How does a nanobody hold a surface that is partly greasy and partly charged? The target, a DUF2188 domain-containing protein from Ectothiorhodospiraceae, offers a helix with nonpolar and aromatic side chains beside strands bearing both acids and bases. A binder has to cover the first while accommodating the charges of the second. All structures and binding effects described here are computed predictions, and none has been measured.

Target sequence: MQARRRPFPCPVIELVQHRMGWEISYYDAHGHVKHLASAKSEPGALRVARQVAELYGYQGEVIIRSATGTYKIRI

Starting nanobody: QVQLVESGGGVVQAGGSLRLSCAASGSNVRIIVMAWYRQAPGNVRRLVAAINGRGTTTNYEDSVRGRFTISRDNAENTVSLQMNSLKPEDTAIYYCNVDYKRGPGGPLEDSWGQGTQVTVSS

Modelled complex:
């Protein structure tokens, strides 16, 4: 597993927009990434993020990196 | 730490089936998620299927939904992946991953298996 530095505290769920859709990842307390799913739209990616949060018992912010900017929401 | 023993990989023709198993062992841990990831050459390791510690919530990658089934034996802390209708694109190294906590309020930690090769020939 490759560790890397993050601009936000970990653990965290991150949604990243690509030209093919959205990638949903989970970064653990050590900054290691788990690539969890993809979705075709931002609402779809958020739905997946909520399902993943339930799976992990995650309470916190989701970082959303869209083509127009980066923002956070609480779930 | 949680120790993981994977089994069940191999070579199979397209349309065939395989069953992967992963036994988790460790004391004084509470298992939160048990999962299978896979990694094909040139790709990131990606979640295939996951099940929570209670066995009440599952998650599947879209490409395997309906073909793969994750299940858990709570008495043995064993997670299995039944893989049916296998396709060449399922060829990958499959890794067991377990997320757990040490004691109340502890941080979420994980362990990875060594990986088991699944090769699906056309």
């Amino acid at each position: 597993m490759q560790a890397r530095r993050r601009p936000f505290p970990c653990p965290v769920i991150e949604l990243v927009q690509h030209r093919m859709g959205w990638e949903i990842s989970y970064y653990d307390a050590h900054g290691h990434v788990k690539h969890l799913a993809s979705a075709k739209s931002e609402p779809g990616a958020l739905r997946v993020a909520r399902q993943v949060a339930e799976l992990y018992g995650y309470q916190g912010e989701v970082i959303i990196r869209s083509a127009t900017g980066t923002y956070k929401i609480r779930i | 730490q949680v120790q993981l023993v994977e089994s069940g990989g191999g070579v199979v023709q397209a349309g065939g089936s395989l069953r992967l198993s992963c036994a988790a062992s460790g004391s004084n841990v509470r298992i939160i998620v048990m999962a299978w990831y896979r990694q094909a050459p040139g790709n990131v390791r990606r979640l295939v299927a996951a099940i929570n510690g209670r066995g009440t919530t599952t998650n599947y990658e879209d490409s395997v939904r309906g073909r793969f089934t994750i299940s858990r034996d709570n008495a043995e802390n064993t997670v299995s992946l039944q893989m049916n209708s296998l396709k060449p694109e399922d060829t990958a190294i499959y890794y067991c991953n377990v997320d757990y906590k040490r004691g109340p309020g502890g941080p979420l930690e994980d362990s990875w298996g060594q990986g088991t090769q699944v090769t699906v020939s056309s």

Numbering runs sequentially along each chain, with no antibody scheme. Edits always refer to the binder, and the parent is the best design so far.

At the start, binder Val33, Ala50, Thr57 and Leu108 rest on the target's helical patch of Leu55 and Tyr56. Binder Tyr37, Asn97, Asp99 and Asp110 surround target Lys34. In the framework, Leu47 forms a backbone hydrogen bond with target His35, and Arg46 a salt bridge with target Glu23.

## Design 1: position 110

Problem: Asp110 in CDR3 forms a salt bridge with target Lys34 but lies near the like charge of target Asp28. What does p.Asp110Pro do?

Solution: Computed binding goes up, and this design becomes the parent. Pro110 only grazes target Asp28, while binder Asp99 gains a hydrogen bond to target Tyr56. Relief of repulsion, or a stiffer loop, may outweigh the lost salt bridge in this setting.

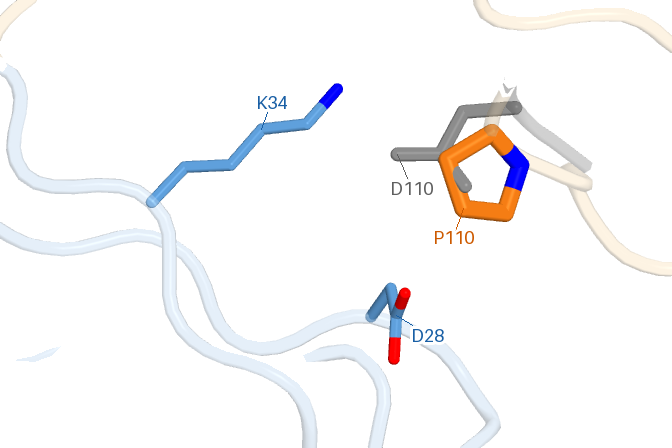
The p.Asp110Pro edit beside target Asp28 and Lys34, with the old side chain gray, the new one orange and target residues blue. In every panel, a dashed line is a polar contact in that particular model; a bond that most other predictions lack is treated as absent in the text.

## Design 2: positions 99 and 109

Problem: In CDR3, Asp99 pairs with target Lys34 and both hydrogen-bonds to and packs against target Tyr56, while Glu109 brushes target His30. How does p.Asp99Trp+p.Glu109Ile fare?

Solution: The pair is predicted to impair binding severely, so the parent stays. No reliable pose emerges. Tryptophan cannot keep the salt bridge and needs much more room, though either edit could be responsible.

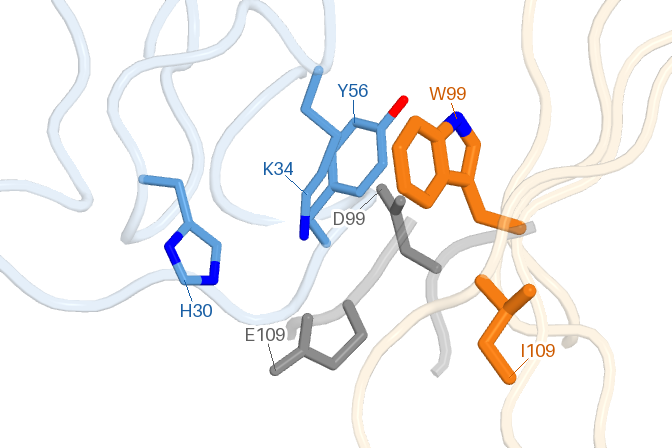
The p.Asp99Trp+p.Glu109Ile edits with target His30, Lys34 and Tyr56.

## Design 3: positions 32 and 57

Problem: Ile32 in CDR1 lightly touches target Leu55 and Tyr56, and Thr57 in CDR2 lies against target Leu55. What follows from p.Ile32Arg+p.Thr57Leu?

Solution: The edits are predicted to improve binding, and both carry forward. Leu57 packs against target Glu54, whereas Arg32 finds no lasting partner. Binder Glu109 now leans on target His30, and binder Asp99 and Leu108 lose their packing on target Tyr56. Leucine's longer reach along the helix may help, but this design cannot separate the two edits.

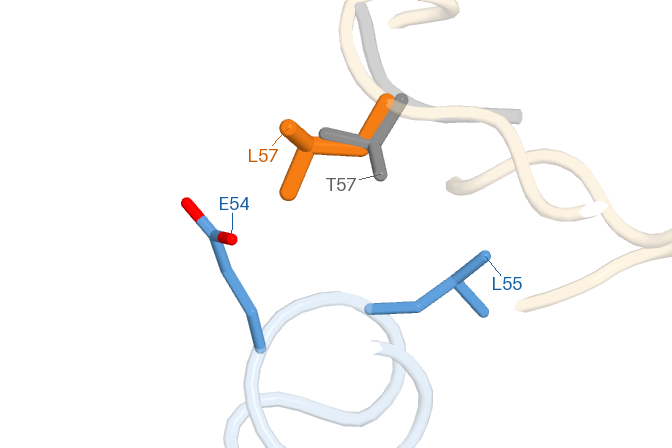
The p.Thr57Leu edit with target Glu54 and Leu55.

## Design 4: position 108

Problem: Leu108 in CDR3 now just skims target Tyr26 and Tyr56. What happens when p.Leu108Tyr puts another ring beside them?

Solution: Computed binding goes down sharply, and the edit is dropped. The complex has no dependable pose. Aromatic rings can pack well together, but this position may lack room for one.

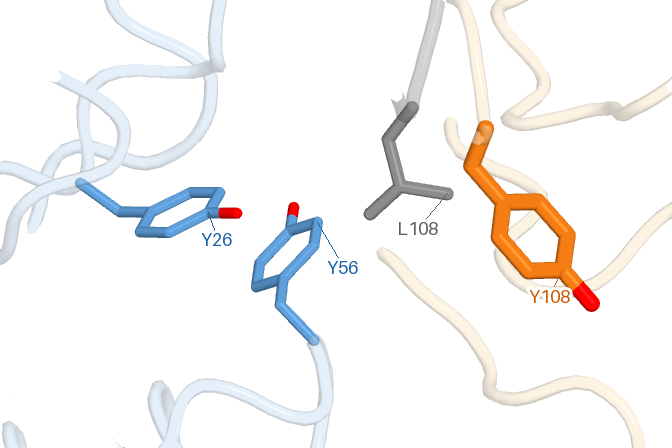
The p.Leu108Tyr edit with target Tyr26 and Tyr56.

## Design 5: position 57

Problem: Leu57 rests against target Glu54. What is the effect of p.Leu57Thr, which restores the starting residue while keeping Arg32?

Solution: Predicted binding is far weaker, and leucine stays. The binder no longer settles in a clear position. This isolates Leu57 as important to this parent, probably because the shorter, more polar threonine covers less of the helix.

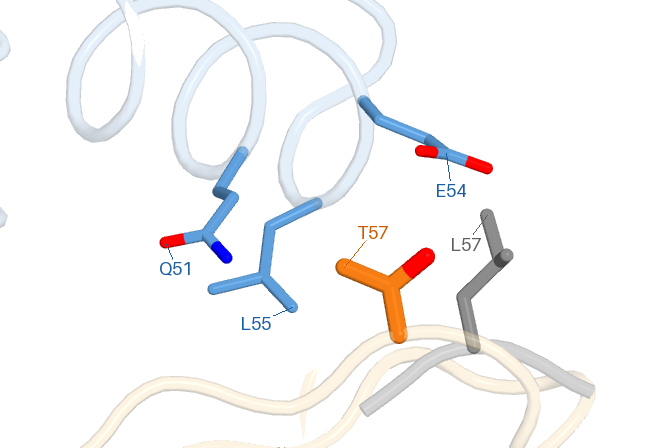
The p.Leu57Thr edit with target Gln51, Glu54 and Leu55.

## Design 6: positions 57 and 110

Problem: Leu57 packs against target Glu54, and Pro110 grazes target Asp28. Where do the smaller residues of p.Leu57Val+p.Pro110Gly lead?

Solution: They are predicted to impair binding greatly, and neither is kept. The pose becomes uncertain. Valine shares threonine's short, branched shape and glycine loosens a loop, so both are plausible causes.

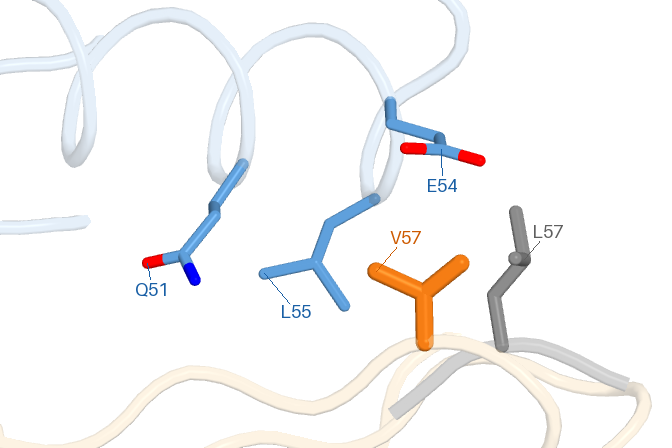
The p.Leu57Val edit with target Gln51, Glu54 and Leu55.

## Design 7: position 100

Problem: Tyr100 in CDR3 has no consistent contact with the target. Does the larger ring of p.Tyr100Trp make a difference?

Solution: Computed binding is essentially unchanged, and the parent stands. Trp100 makes no lasting contact either, which suggests that this side chain lies outside the interface.

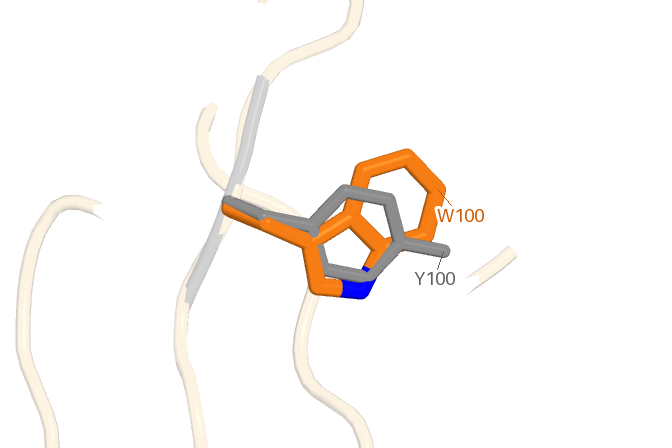
The p.Tyr100Trp edit, with no target residue near enough to draw.

## Design 8: positions 57 and 109

Problem: Leu57 meets target Glu54, while Glu109 lies against target His30 and hydrogen-bonds to it. What comes of p.Leu57Met+p.Glu109Gln?

Solution: Computed binding goes down steeply, and both edits are discarded. No convincing pose remains. Methionine trades leucine's branching for flexibility, and glutamine removes a charge beside the histidine; their effects cannot be separated here.

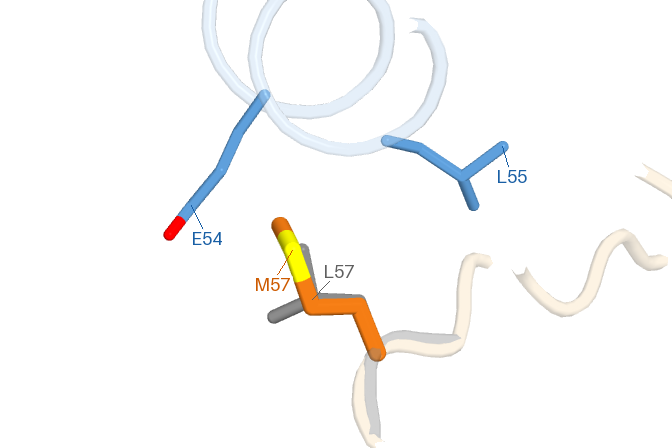
The p.Leu57Met edit with target Glu54 and Leu55, the variant overlaid on the parent's pose.

## Design 9: positions 59 and 99

Problem: Asn59 in CDR2 hydrogen-bonds to target Gln51, and Asp99 forms a salt bridge with target Lys34. How does the complex respond to p.Asn59Gly+p.Asp99Thr?

Solution: Predicted binding falls a long way, leaving the parent in place. The binder adopts a different pose, with Gly59 brushing target Leu55 and Tyr56 and Thr99 lacking a stable partner. Losing polar anchors on both helix and strand may let it shift.

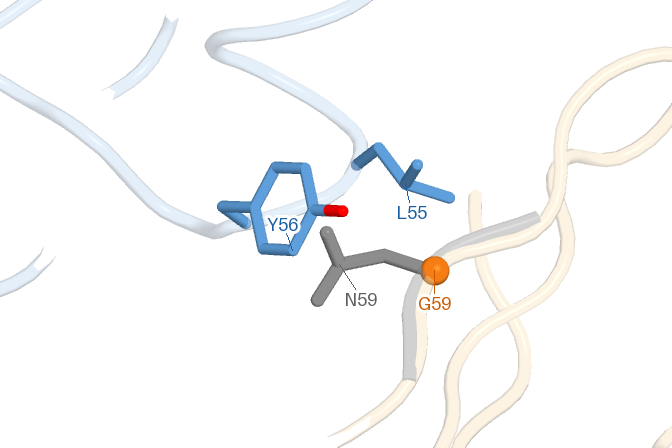
The p.Asn59Gly edit with target Leu55 and Tyr56, the old binder overlaid on the new pose.

## Design 10: position 51

Problem: Ile51 in CDR2 makes only glancing contact with target Leu55. What does p.Ile51Phe change?

Solution: The edit is predicted to impair binding badly and is set aside. There is no trustworthy pose, and so faint a contact does not explain the loss. This position often faces a nanobody's core, where a ring might distort CDR2.

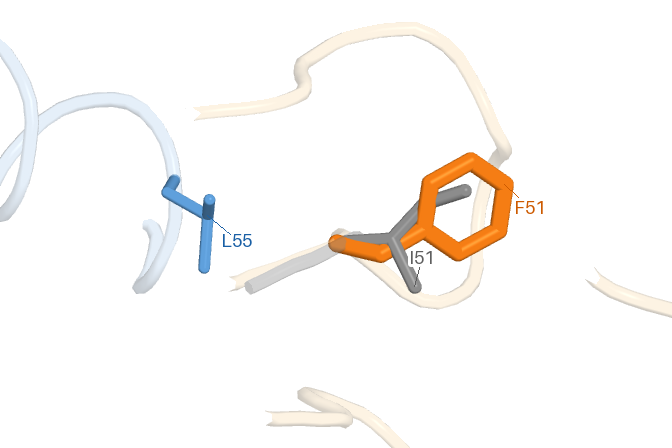
The p.Ile51Phe edit with target Leu55, the variant overlaid on the parent's pose.

## Design 11: position 108

Problem: Leu108 skims target Tyr26 and Tyr56. How does p.Leu108Phe, a ring without tyrosine's hydroxyl, behave?

Solution: Computed binding again goes down sharply, so leucine remains. The pose is unresolved. Since both rings fare poorly, their bulk or flat shape is a likelier cause than the hydroxyl.

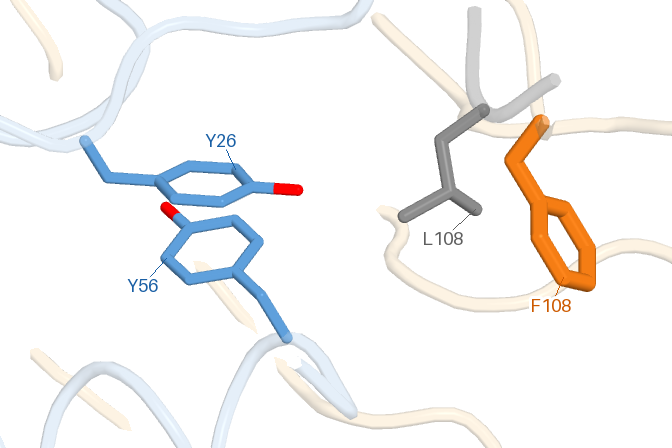
The p.Leu108Phe edit with target Tyr26 and Tyr56.

## Design 12: position 33

Problem: Val33 in CDR1 sits against target Leu55 and Tyr56. What does the added nonpolar surface of p.Val33Trp bring?

Solution: It brings a large drop in predicted binding and is not retained. No firm pose is found. Valine probably fills the available space already, so an indole would hold the helix away.

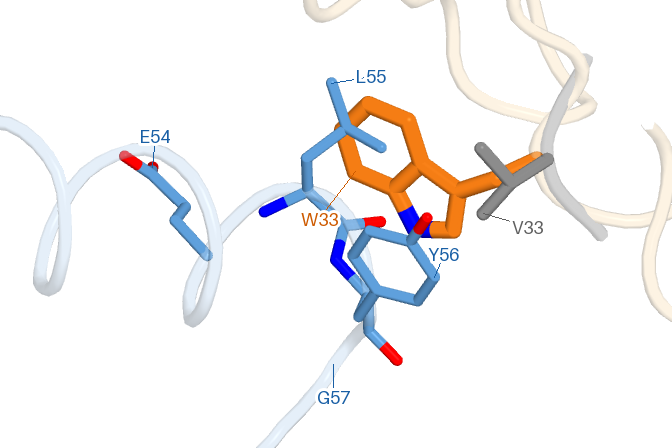
The p.Val33Trp edit with target Glu54, Leu55, Tyr56 and Gly57, the variant overlaid on the parent's pose.

## Design 13: positions 97 and 110

Problem: Asn97 in CDR3 hydrogen-bonds to target Lys34, and Pro110 grazes target Asp28. What results from p.Asn97Ile+p.Pro110Ala?

Solution: Together they are predicted to impair binding heavily, and the parent is kept. The binder's placement becomes unreliable. Isoleucine's side chain cannot accept a hydrogen bond from lysine, but losing proline's rigidity may also contribute.

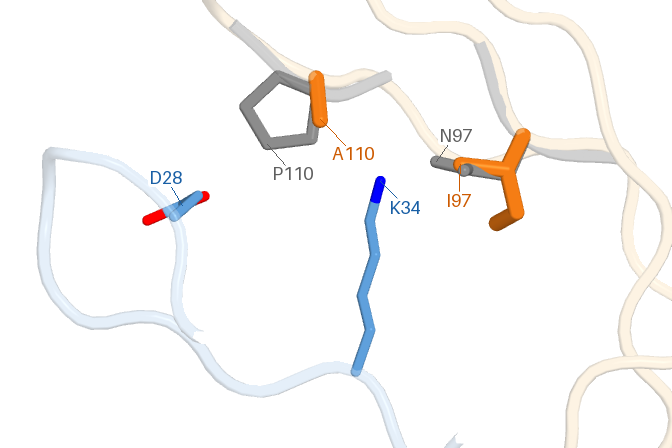
The p.Asn97Ile+p.Pro110Ala edits with target Asp28 and Lys34, the variant overlaid on the parent's pose.

## Design 14: position 97

Problem: Asn97 offers target Lys34 a hydrogen bond. What does p.Asn97Leu, similar in size but nonpolar, do alone?

Solution: Computed binding goes down by a wide margin, and asparagine stays. Again no clear pose forms. Here the loss belongs to position 97, probably because hydrocarbon is a poor neighbor for lysine's charged tip.

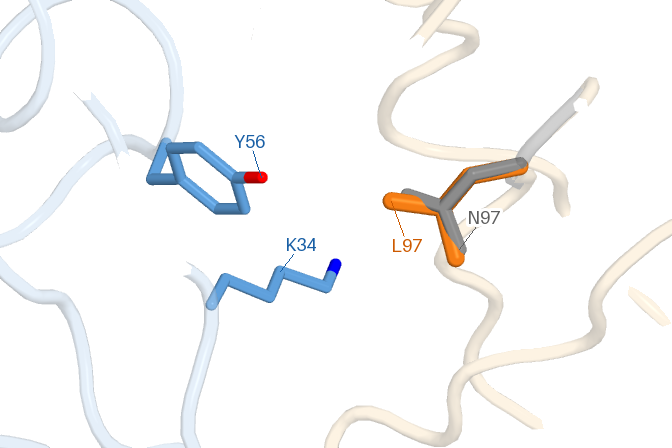
The p.Asn97Leu edit with target Lys34 and Tyr56, the variant overlaid on the parent's pose.

## Design 15: positions 52 and 99

Problem: Asn52 in CDR2 lightly touches target Leu55, and Asp99 pairs with target Lys34. How does p.Asn52Val+p.Asp99Ala compare?

Solution: Predicted binding is much weaker, and neither edit survives. The pose is poorly defined. All three designs replacing Asp99 suggest that this parent needs the acid, but each carries a second edit.

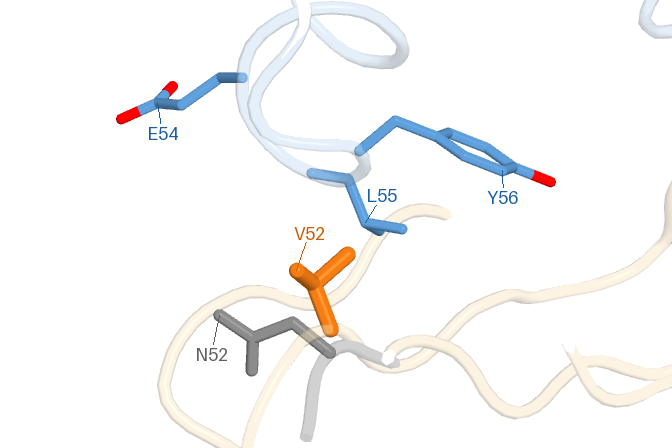
The p.Asn52Val edit with target Glu54, Leu55 and Tyr56, the variant overlaid on the parent's pose.

## Design 16: position 57

Problem: Leu57 lies against target Glu54. What is the effect of the larger side chain in p.Leu57Phe?

Solution: Phenylalanine is predicted to impair binding strongly, so the parent holds. It yields no credible pose. With smaller and larger replacements both faring poorly, leucine's shape seems to matter beyond its hydrophobicity.

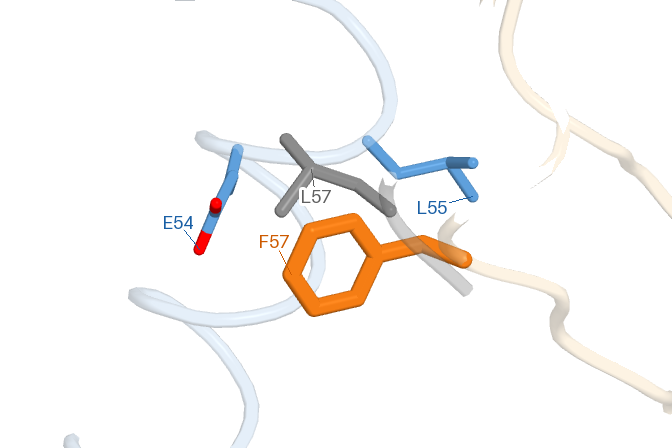
The p.Leu57Phe edit with target Glu54 and Leu55.

## Design 17: position 32

Problem: Arg32 has no lasting partner on the target. What happens with p.Arg32Val?

Solution: Computed binding stays about level, and arginine is retained. Val32 brushes target Leu55 and Tyr56, much as the original isoleucine does. Arginine apparently adds little in this parent, which points to Leu57 as the main source of the gain in design 3.

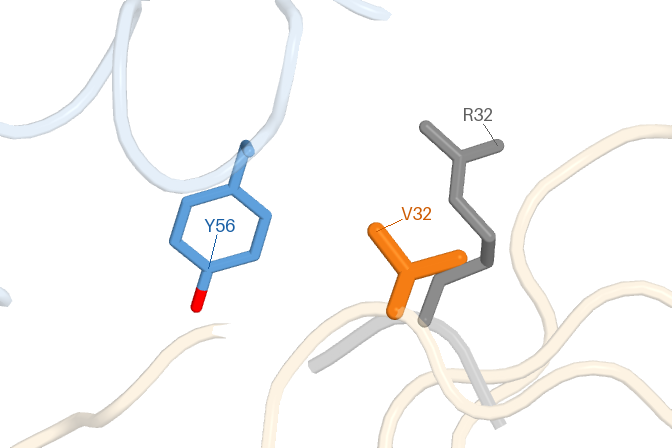
The p.Arg32Val edit with target Tyr56.

## Design 18: position 110

Problem: Pro110 only grazes target Asp28. What does p.Pro110Asp, restoring the starting residue, do with Arg32 and Leu57 present?

Solution: Computed binding goes up greatly, and this design becomes the parent. Asp110 regains its salt bridge with target Lys34, despite nearby target Asp28. Binder Arg32 now hydrogen-bonds to the backbone of target Tyr56, and binder Asn52 and Leu57 pack against target Leu55. Meanwhile, binder Asn97 and Asp99 lose their bonds to target Lys34, and binder Glu109 loses its hydrogen bond to target His30.

The preference seen in design 1 has reversed. With positions 32 and 57 changed, pairing the lysine with Asp110 may let the binder sit more closely against the helix.

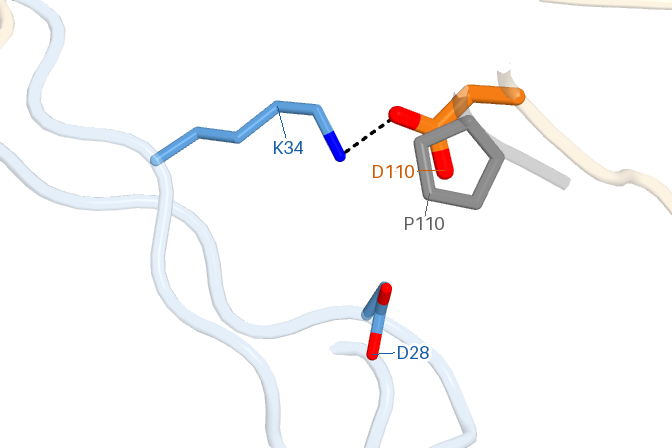
The p.Pro110Asp edit with target Asp28 and Lys34.

## What this target wants

Design 18 is the best overall, with a confidently modelled interface and far better predicted binding than the start. Its net change is just p.Ile32Arg+p.Thr57Leu.

Final nanobody: QVQLVESGGGVVQAGGSLRLSCAASGSNVRIRVMAWYRQAPGNVRRLVAAINGRGTLTNYEDSVRGRFTISRDNAENTVSLQMNSLKPEDTAIYYCNVDYKRGPGGPLEDSWGQGTQVTVSS

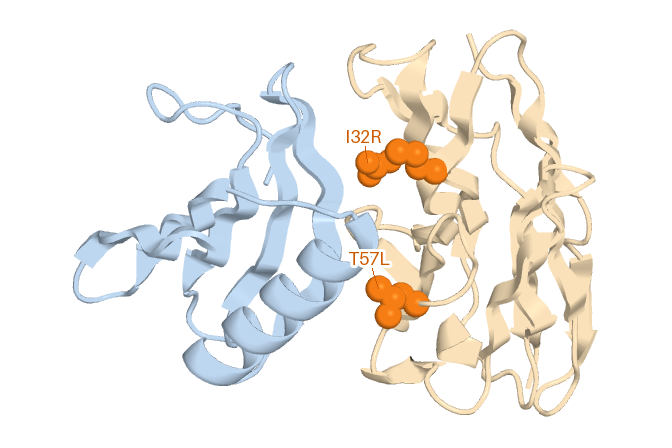
The whole final complex, with the target pale blue, the binder pale orange and side chains that differ from the start as orange spheres.

On the helix, the predictions favor modestly sized side chains that fit closely. Binder Val33, Ala50, Asn52 and Leu57 cover target Leu55, with Leu57 also reaching target Glu54. Binder Val33 and Asp99 pack against target Tyr56, whose backbone takes a hydrogen bond from binder Arg32, although that bond's value is untested.

On the strands, they favor an acid for target Lys34, finally supplied by binder Asp110, with binder Tyr37 and Trp112 packing against the lysine. Binder Arg46 pairs with target Glu23, and binder Val44 and Leu47 lie along target His35 and Leu36, with Leu47 keeping its backbone hydrogen bond. These framework residues are never edited, so their support is structural only.

The predictions disfavor aromatic rings at binder positions 33, 51, 57 and 108, threonine at 57 alongside Arg32, nonpolar residues at 97 and, less certainly, loss of Asp99. Extra bulk at 100 offers no predicted gain. All these comparisons come from parents with Pro110, and position 110 itself shows that a preference can reverse once other parts of the interface change.